# Fitting an antibody to a 3-hydroxyacyl-ACP dehydratase

A site that mixes oily side chains with acids, amides and backbone groups poses a chemical problem: a binder has to cover the nonpolar surface without stranding polar atoms away from water. An antibody Fv faced such a site on 3-hydroxyacyl-ACP dehydratase from Bacteroidota. All structures and effects on binding described here were computed, and none was tested experimentally.

Target sequence: MTNAQPYIPQQPPFVMVDYLLECSEHSAVTQFSIRPENIFVQNGQLAEPGLIENIAQTAAAQAGFISHKAGLPPPVGFIASIDNLEIFALPAVEKTLTSTVEVTNRVFNVAIISGKVACGGQMLARCEMKIFLQPGE

Starting Fv: VH: QVQLVESGGGLVKPGGSLRLSCAASGFTLRFYEVSWVRQAPGKGLEWVGRINSKAYGGTTDYAAPVKGRFTFSRDDSKNTLYLQMSSLKTEDTALYYCTTWLTLPSMGILTALYWGQGTLVTVSS VL: DIQMTQSPSSLSASVGDRVTITCRASQSIELPLNWYQQKPGKAPKFLIYAGDVLEGGVPSRFRGSGSGTDFTLTISSLQPEDFATYYCQQIGRTPWTFGQGTKVEIK

In silico complex, binder last:
């Protein structure tokens, strides 16, 4: 279990992943506990943009960890597209998310990923993302 | 299950007013930026303006042809956006679409997540 | 404001042809362009959302490319269902301006 923050460009209070549980060149698993003051919390629940951002930051952590192992700074990324988004439920504050991304393809500086978020064995959301990556500084 | 529906279009005389609504279901509009796009009959797409989410200050930007005449507002408690149009002109005749855009903490807006079906506004004497 | 100049305004091509549509920004932009497809009588559809390269949901014959001020949409082998009007849009700076559109007609 590794602190994810060194591998992502976001800083508090915008951090949406806590720990990097597993990471390879093609996948990553993260953990995130939902705090009441989180910017995406409304009415005691994490809203859908929080789930989307959590997946995006899991992808960023995967890329950052791989770059770090290569002796490079974490890349800077942004979501170019979100496809096939399904949101099944919104999690309450204090719950812990487990999120998984798989890199399904890379074309130039665009990573294509499949992502999902679960809580207590319940799938909350899944989607595909195209993430534009630039080398970090 | 996720929907974005425009309403409130209709026929109005020049100088008149009309309020369009953009209602969201299946997602929480509060966290999204909304952009309006219009298309006059037989013409191309024209950006009308946007209203940012409250998390980013709720700021608005308008295209020059509508500035001062159109006003965006949000009622996040009703999951609805409004476009208040006043001093309408015949050149405002168009199909009006609302679109939602996700603003992420580090990178800003990347793509329109949801796009409505449009509501027709006809300004004619 | 950043003006998007799209060319050509219309073109005719045969099924199987390579089609290239260009957009030029009046100023350099840092984010990729969006591309939209609109068929007659229909709402626009989001086609390409990064100005360089796409995969997934969109047929592989569509490719976006370019940076700075010059951007292209290429259809490598035109199909009958690609008859439509195509628009580019920049979103790097408000107003989020569209190109004028390119009507693609099948011969």
């Amino acid at each position: 279990m590794t602190n994810a923050q060194p591998y992502i460009p976001q800083q508090p209070p915008f951090v949406m992943v806590d720990y990097l549980l597993e990471c390879s060149e093609h996948s990553a698993v993260t953990q995130f506990s939902i705090r009441p003051e989180n910017i995406f919390v409304q009415n005691g629940q994490l809203a859908e943009p929080g789930l989307i951002e959590n997946i995006a930051q899991t992808a960023a952590a995967q890329a950052g960890f791989i770059s770090h192992k290569a002796g490079l700074p974490p890349p800077v990324g942004f979501i170019a597209s979100i496809d096939n988004l399904e949101i099944f439920a919104l999690p309450a504050v204090e719950k812990t998310l487990t999120s998984t991304v798989e890199v399904t393809n890379r074309v130039f500086n665009v990573a294509i990923i499949s992502g999902k978020v679960a809580c207590g064995g319940q799938m909350l959301a899944r989607c595909e993302m195209k993430i534009f990556l630039q080398p970090g500084e | 299950q996720v929907q974005l529906v425009e309403s409130g279009g209709g026929l109005v005389k020049p100088g008149g007013s009309l309020r369009l609504s953009c209602a969201a279901s299946g997602f929480t509009l509060r966290f999204y930026e909304v952009s309006w796009v219009r298309q006059a009959p037989g013409k191309g797409l024209e950006w009308v303006g946007r209203i940012n989410s409250k998390a980013y200050g709720g700021t608005t930007d308008y295209a020059a042809p509508v500035k001062g005449r159109f006003t965006f507002s949000r009622d996040d408690s009703k999951n609805t956006l409004y476009l208040q149009m006043s001093s309408l002109k015949t050149e405002d005749t168009a199909l009006y679409y609302c679109t939602t855009w996700l603003t992420l903490p580090s990178m800003g807006i990347l793509t329109a997540l949801y796009w409505g079906q449009g509501t027709l506004v006809t300004v004619s004497s | 404001d950043i003006q998007m100049t799209q060319s050509p305004s219309s073109l005719s091509a045969s099924v199987g042809d390579r089609v290239t549509i260009t957009c030029r920004a009046s100023q350099s932009i840092e984010l990729p362009l969006n591309w939209y497809q609109q068929k007659p009588g229909k709402a626009p559809k989001f086609l390409i959302y990064a100005g360089d390269v796409l995969e997934g949901g969109v047929p592989s014959r569509f490719r976006g490319s370019g940076s700075g001020t010059d951007f292209t949409l290429t259809i490598s082998s035109l199909q009958p269902e690609d008859f439509a009007t195509y628009y580019c849009q920049q979103i790097g700076r408000t107003p989020w301006t569209f190109g004028q559109g390119t009507k693609v007609e099948i011969k």

Numbering is sequential along each chain. Antibody residues are labelled VH or VL, and unlabelled residues belong to the target.

Initially, VH CDR-H3 lay across helix residues Pro49, Ile52 and Glu53 and the strand from Gly77 to Ile82, with VH CDR-H1 and the VL domain alongside. Each mutant was built on and compared with the baseline, the best design so far.

## The Phe40 loop and the tip of CDR-H3

The first mutant combined VH Phe31Tyr, VH Pro105Val and VL Pro32Leu, and it severely underperformed the starting design in silico. VH Phe31 had rested against Phe40, Gln42, Ala47 and Pro49, and VH Pro105 against Phe14, Phe40 and Glu53. The mutant could not be placed reliably on the target. An added hydroxyl may have fitted poorly, or removing the prolines may have loosened the loops.

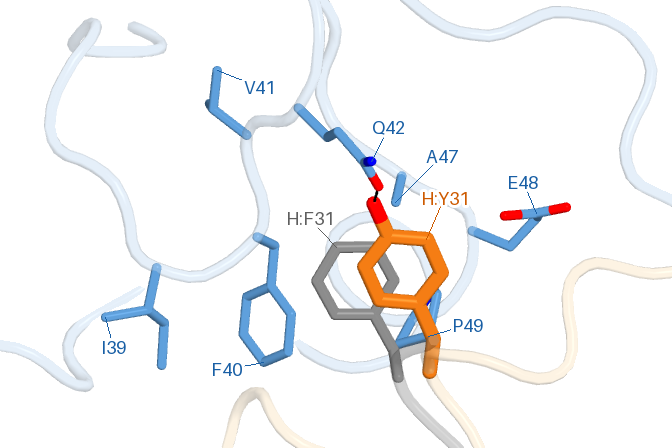
VH Phe31Tyr near target Phe40, Gln42, Ala47 and Pro49, with the old side chain gray, the new one orange and target residues blue. Dashes in these pictures mark polar contacts in a single prediction; the text counts only contacts that most of the models share.

VH Ala55Leu, VH Thr111Asn and VL Val53Asp together outperformed the baseline in silico. The longer VH Leu55 grazed Ile39, and neighboring VH Tyr56 gained contact with Phe14. The other swaps gave up packing against Ser81 and Val107, respectively, and VH Thr28 lost its hydrogen bonding to Glu48. Better nonpolar coverage may have outweighed these losses, though no swap was isolated. All three were carried forward.

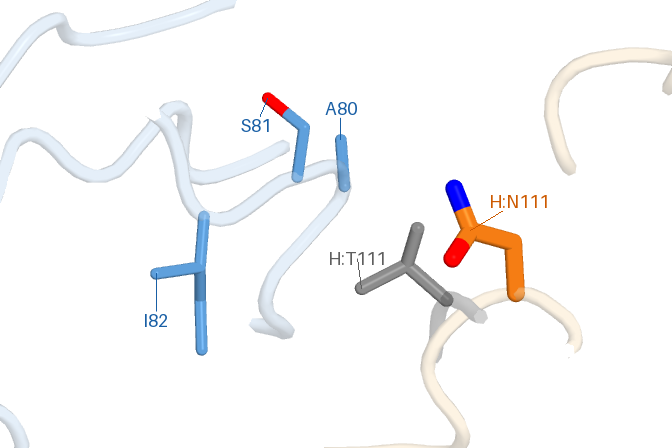
VH Thr111Asn beside target Ala80, Ser81 and Ile82.

Pairing VH Phe31Gly with VH Ser106Arg gave a mutant that underperformed by a wide margin, with no dependable model of the complex. Glycine removed the ring covering Phe40, Ala47 and Pro49. Arginine replaced a small serine that now hydrogen-bonded to Glu53 through both side chain and backbone. Either loss could have been costly.

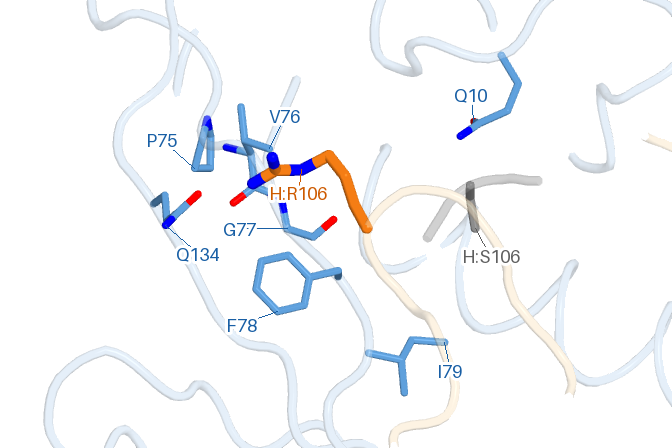
VH Ser106Arg laid onto the earlier pose, near target Gln10, Phe78 and Ile79.

With VH Leu55Phe and VL Pro32Phe, the design underperformed in silico. Both rings found partners: VH Phe55 met Phe14 and Ile39, and VL Phe32 met Phe78. However, VH Tyr56 lost Phe14, so the new VH ring may have displaced a useful neighbor. The contacts, mostly gains, did not clearly explain the result.

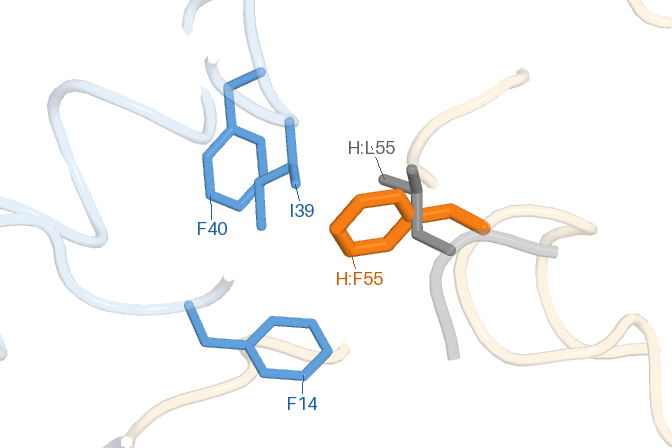
VH Leu55Phe beside target Phe14, Ile39 and Phe40.

VH Ser106Asp plus VL Leu31Asn also underperformed. The antibody shifted, and the aspartate only brushed Pro9, Gln10 and Gln11, without the serine's hydrogen bonds to Glu53. Repulsion between carboxylates was a plausible cause. The polar VL Asn31 also gave up the leucine's packing against Phe78.

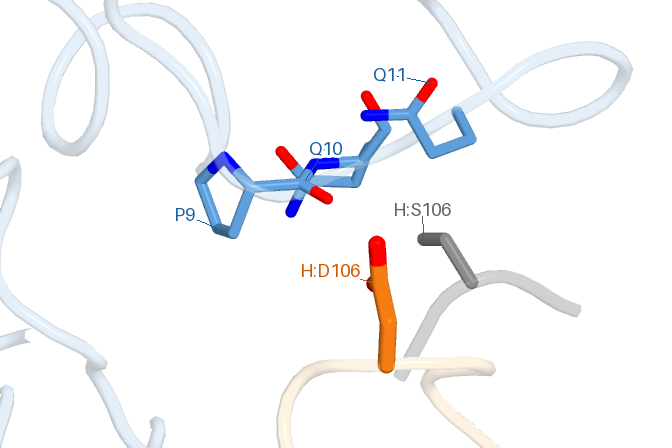
VH Ser106Asp near target Pro9, Gln10 and Gln11, with the old binder laid onto the new pose.

## The helix around Pro49 and Glu53

The mutant carrying VH Leu104Arg, VH Leu110Pro and VL Leu31Glu underperformed heavily in silico. In that order, the leucines had touched Glu53 and Ile79, Ile79 and Ile82, and Phe78. No trustworthy pose emerged after the swaps. Charges are costly to bury against nonpolar surface, and proline restricts the backbone, so several causes were possible.

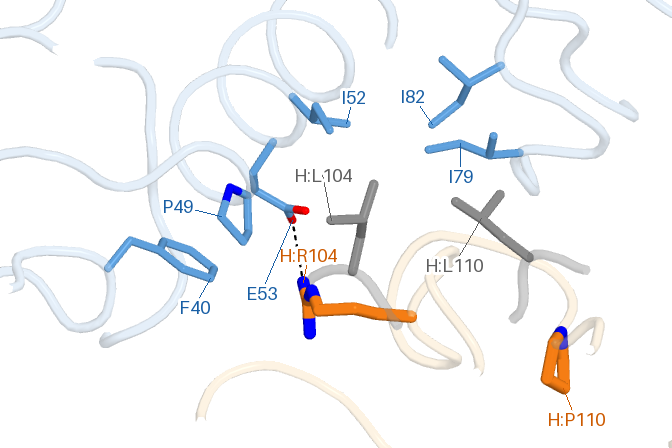
VH Leu104Arg and VH Leu110Pro with target Pro49, Glu53, Ile79 and Ile82.

VH Leu104Glu with VL Gly56Asp likewise underperformed by a large margin and left the pose uncertain. VH Leu104 had lain against Glu53 and Ile79, while VL Gly56 had skimmed Asp83, so each swap risked putting an acid beside an acid. Both charges had now fared badly at VH position 104, suggesting a need for nonpolar bulk, although neither was tried alone.

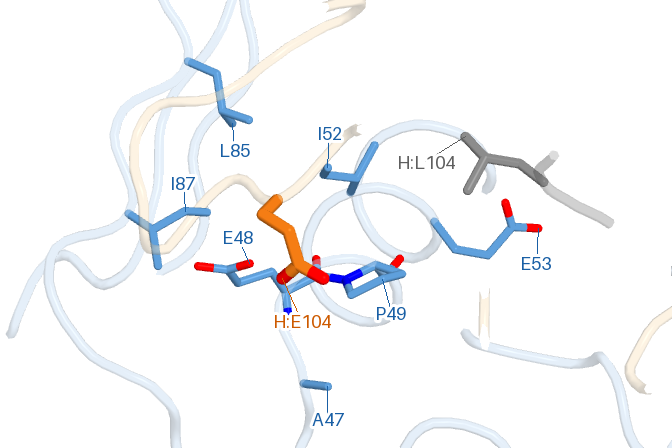
VH Leu104Glu laid onto the earlier pose, near target Pro49, Ile52 and Glu53.

Next came VH Thr28Asn, VH Leu102Ile and VH Ser106Tyr, which together underperformed the baseline. In a shifted pose, VH Asn28 hydrogen-bonded to Gln42, but VH Arg30 stopped doing so. VH Ile102 traded packing on Pro49 for a faint touch of Ile52. The bulky VH Tyr106 lay against Pro9 and Gln10 without bonding to Glu53, suggesting that a hydroxyl on a longer scaffold could not stand in for serine's.

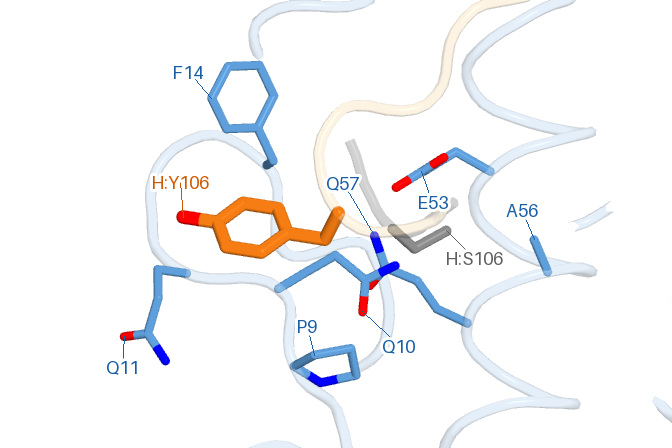
VH Ser106Tyr among target Pro9, Gln10 and Glu53.

Combining VH Leu55Ile, VH Ser106Arg and VH Met107Tyr produced a mutant that underperformed in silico. VH Ile55 still only grazed Ile39, while VH Tyr107 gained a hydrogen bond to the Ala56 backbone. Despite its positive charge, VH Arg106 settled against Pro9 and Gln10 instead of pairing with Glu53, and VH Pro105 lost Phe40 and Glu53. Disturbing the loop tip probably cost more than the tyrosine returned.

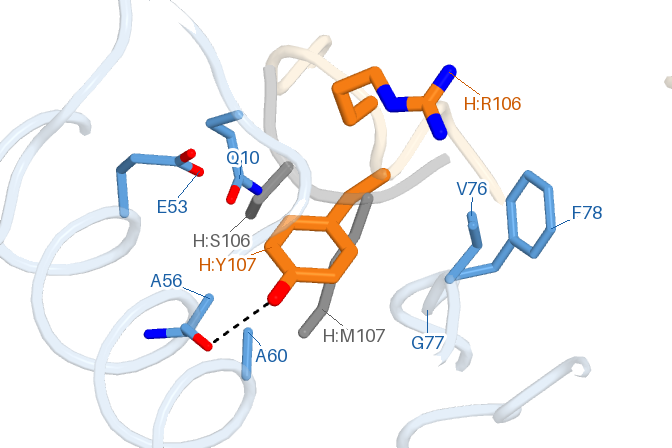
VH Met107Tyr and VH Ser106Arg near target Gln10, Glu53, Ala56 and Phe78.

## The aromatic patches at Phe78 and Phe40

VH Met107Gly and VL Pro32Phe jointly outperformed the baseline in silico, and both were kept. The methionine had contacted Ala56, Phe78, Ile79 and Ile131, whereas glycine scarcely reached Phe78 and Ile79. VL Phe32, like the proline before it, had no consistent partner, though VL Leu31 gained Phe132. These contacts did not readily explain the improvement, but glycine may have let the loop relax.

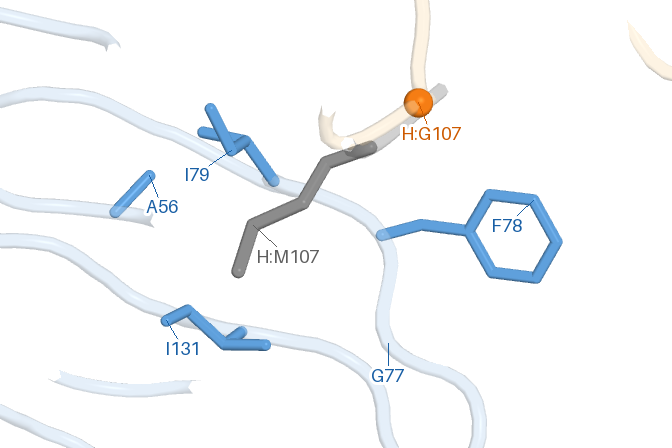
VH Met107Gly with target Ala56, Phe78, Ile79 and Ile131.

On its own, VH Leu55Met outperformed that new baseline and was retained. Where leucine had only skimmed Ile39 and Phe40, methionine packed against both, probably because its flexible, unbranched chain reached farther. VH Leu104 also gained Phe40 and Pro49, and VH Ser106 hydrogen-bonded to Gln10, although VH Leu110 lost Ile79 and Ile82. One swap had thus altered the contacts of a different loop.

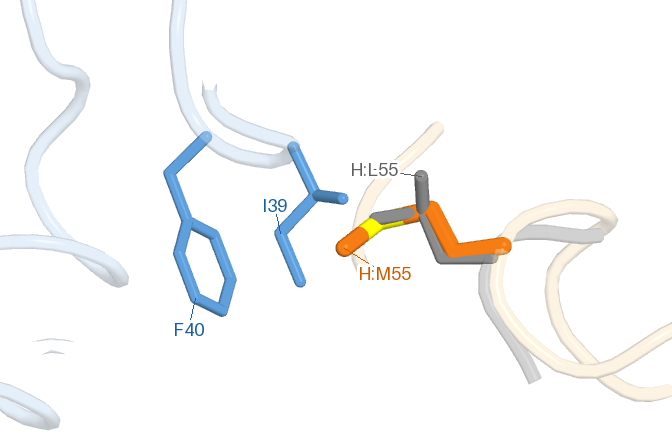
VH Leu55Met beside target Ile39 and Phe40.

A mutant with VL Glu30Tyr and VL Leu31Ile performed about level with the baseline. The tyrosine exchanged a marginal Gln134 contact for Phe78, and the isoleucine added Phe78 while keeping Phe132. VL Asp53 formed a salt bridge with Lys130, but VL Tyr49 lost Phe132 and VL Leu54 lost Val107 and Val110. Gains and losses apparently cancelled, and neither swap was kept.

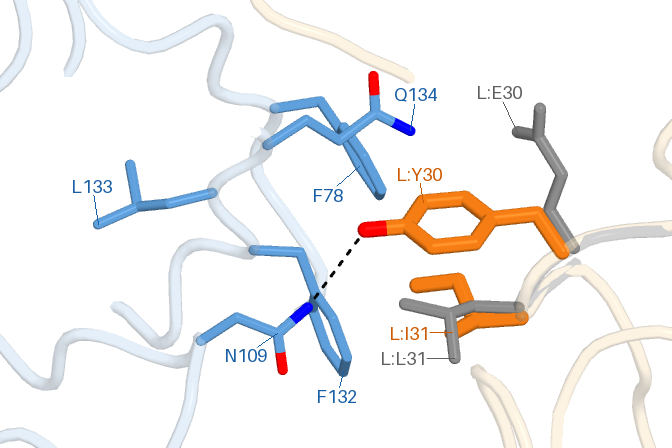
VL Leu31Ile and VL Glu30Tyr near target Phe78, Phe132 and Gln134.

Tried alone, VL Glu30Tyr made no appreciable difference in silico. This time the ring lay against Phe132, while VL Tyr49 lost Ala80 and Phe132 and VL Leu54 lost Val107. The added aromatic seemed merely to redistribute packing, and the baseline stood.

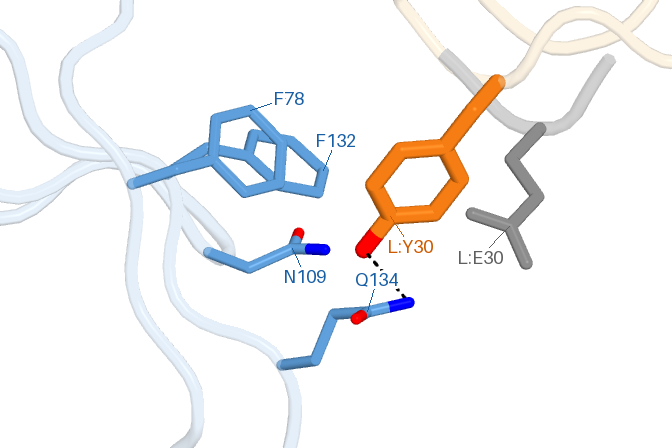
VL Glu30Tyr with target Phe78, Phe132 and Gln134.

## The base of CDR-H3, from Ile82 to Pro49

Together, VH Leu29Val, VH Leu110Thr and VH Ala112Ile outperformed the baseline in silico and were carried forward. VH Thr110 gave up the leucine's packing and backbone hydrogen bond at Ala80 and met Ile82. VH Ile112 also reached Ile82, where alanine had made no lasting contact, and VH position 29 stayed off the interface. VL Asp53 gained a salt bridge to Lys130 but approached the like-charged Asp83. A better fit around Ile82 may have helped, although VH Ile109 lost both that residue and Ile79.

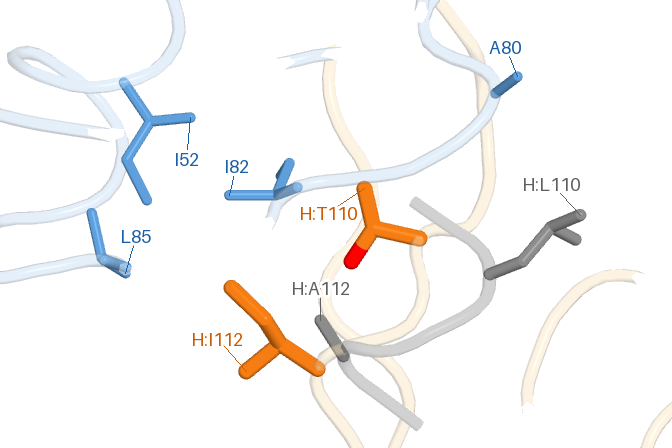
VH Leu110Thr and VH Ala112Ile around target Ala80 and Ile82.

The single reversion VH Asn111Thr underperformed sharply. Though it had made no stable contact when introduced, the asparagine by now packed against Ser81 and Ile82 and hydrogen-bonded to the Ile82 backbone. Threonine kept none of this, and VH Ile112 lost Ile82 too. The shorter, branched side chain probably could not match the amide's reach.

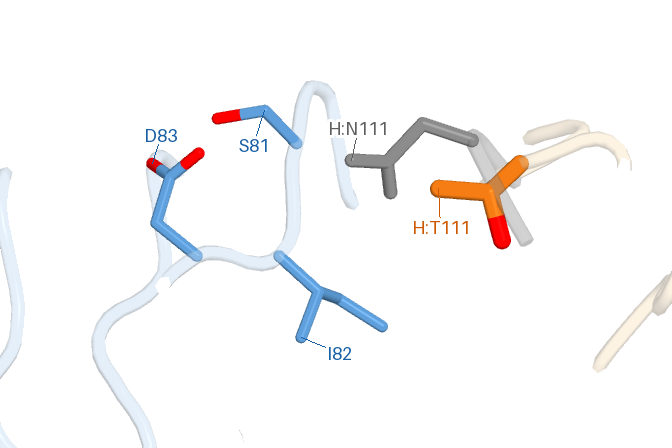
VH Asn111Thr beside target Ser81, Ile82 and Asp83.

VH Leu102Asp, also a lone swap, greatly underperformed in silico. Leucine had covered the nonpolar ring of Pro49, whereas aspartate found no steady partner. VH Asn111 and VH Ile112 also lost their packing on the strand, which a new backbone hydrogen bond between VH Ile109 and Ile79 evidently did not offset. The leucine may therefore have supported the loop's shape as well.

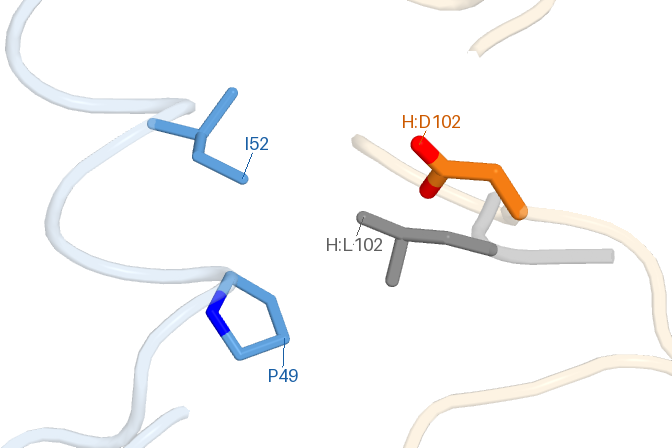
VH Leu102Asp near target Pro49 and Ile52.

## The whole interface

The best design carried VH Leu29Val, Ala55Met, Met107Gly, Leu110Thr, Thr111Asn and Ala112Ile, with VL Pro32Phe and Val53Asp. It far outperformed the starting Fv in silico, and its interface was predicted with confidence.

Final Fv: VH: QVQLVESGGGLVKPGGSLRLSCAASGFTVRFYEVSWVRQAPGKGLEWVGRINSKMYGGTTDYAAPVKGRFTFSRDDSKNTLYLQMSSLKTEDTALYYCTTWLTLPSGGITNILYWGQGTLVTVSS VL: DIQMTQSPSSLSASVGDRVTITCRASQSIELFLNWYQQKPGKAPKFLIYAGDDLEGGVPSRFRGSGSGTDFTLTISSLQPEDFATYYCQQIGRTPWTFGQGTKVEIK

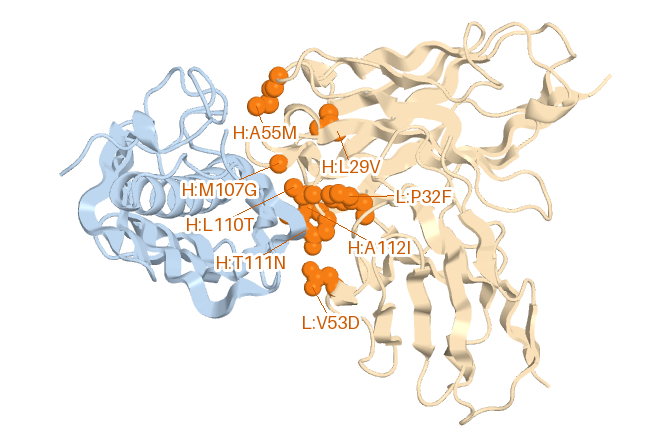
The final complex, with the target pale blue, the binder pale orange and side chains that differ from the start as orange spheres.

The predictions favored nonpolar cover over the Phe40 loop and nearby helix: an aromatic VH Phe31, aliphatic VH Leu102 and VH Leu104, a compact VH Pro105, and a flexible VH Met55 reaching Ile39 and Phe40. They also favored well-placed neutral polar groups, with VH Ser106 bonding to Gln10, Glu53 and the Ile79 backbone, and VH Asn111 to the Ile82 backbone. Single swaps supported VH Met55, VH Leu102 and VH Asn111 most directly.

Other preferences rested on combined swaps: glycine at VH position 107, VH Thr110 and VH Ile112 against Ile82, VL Phe32 ultimately against Phe78, and VL Asp53 beside Ser81 and Lys130.

The models disfavored mutants that put charge in place of the leucines facing the helix, bulk or charge at VH position 106, or threonine back at VH position 111. Extra aromatic contact from VL position 30 brought no predicted gain. Overall, they favored added packing that left the hydrogen bonds to Glu53 and the Ile82 backbone intact.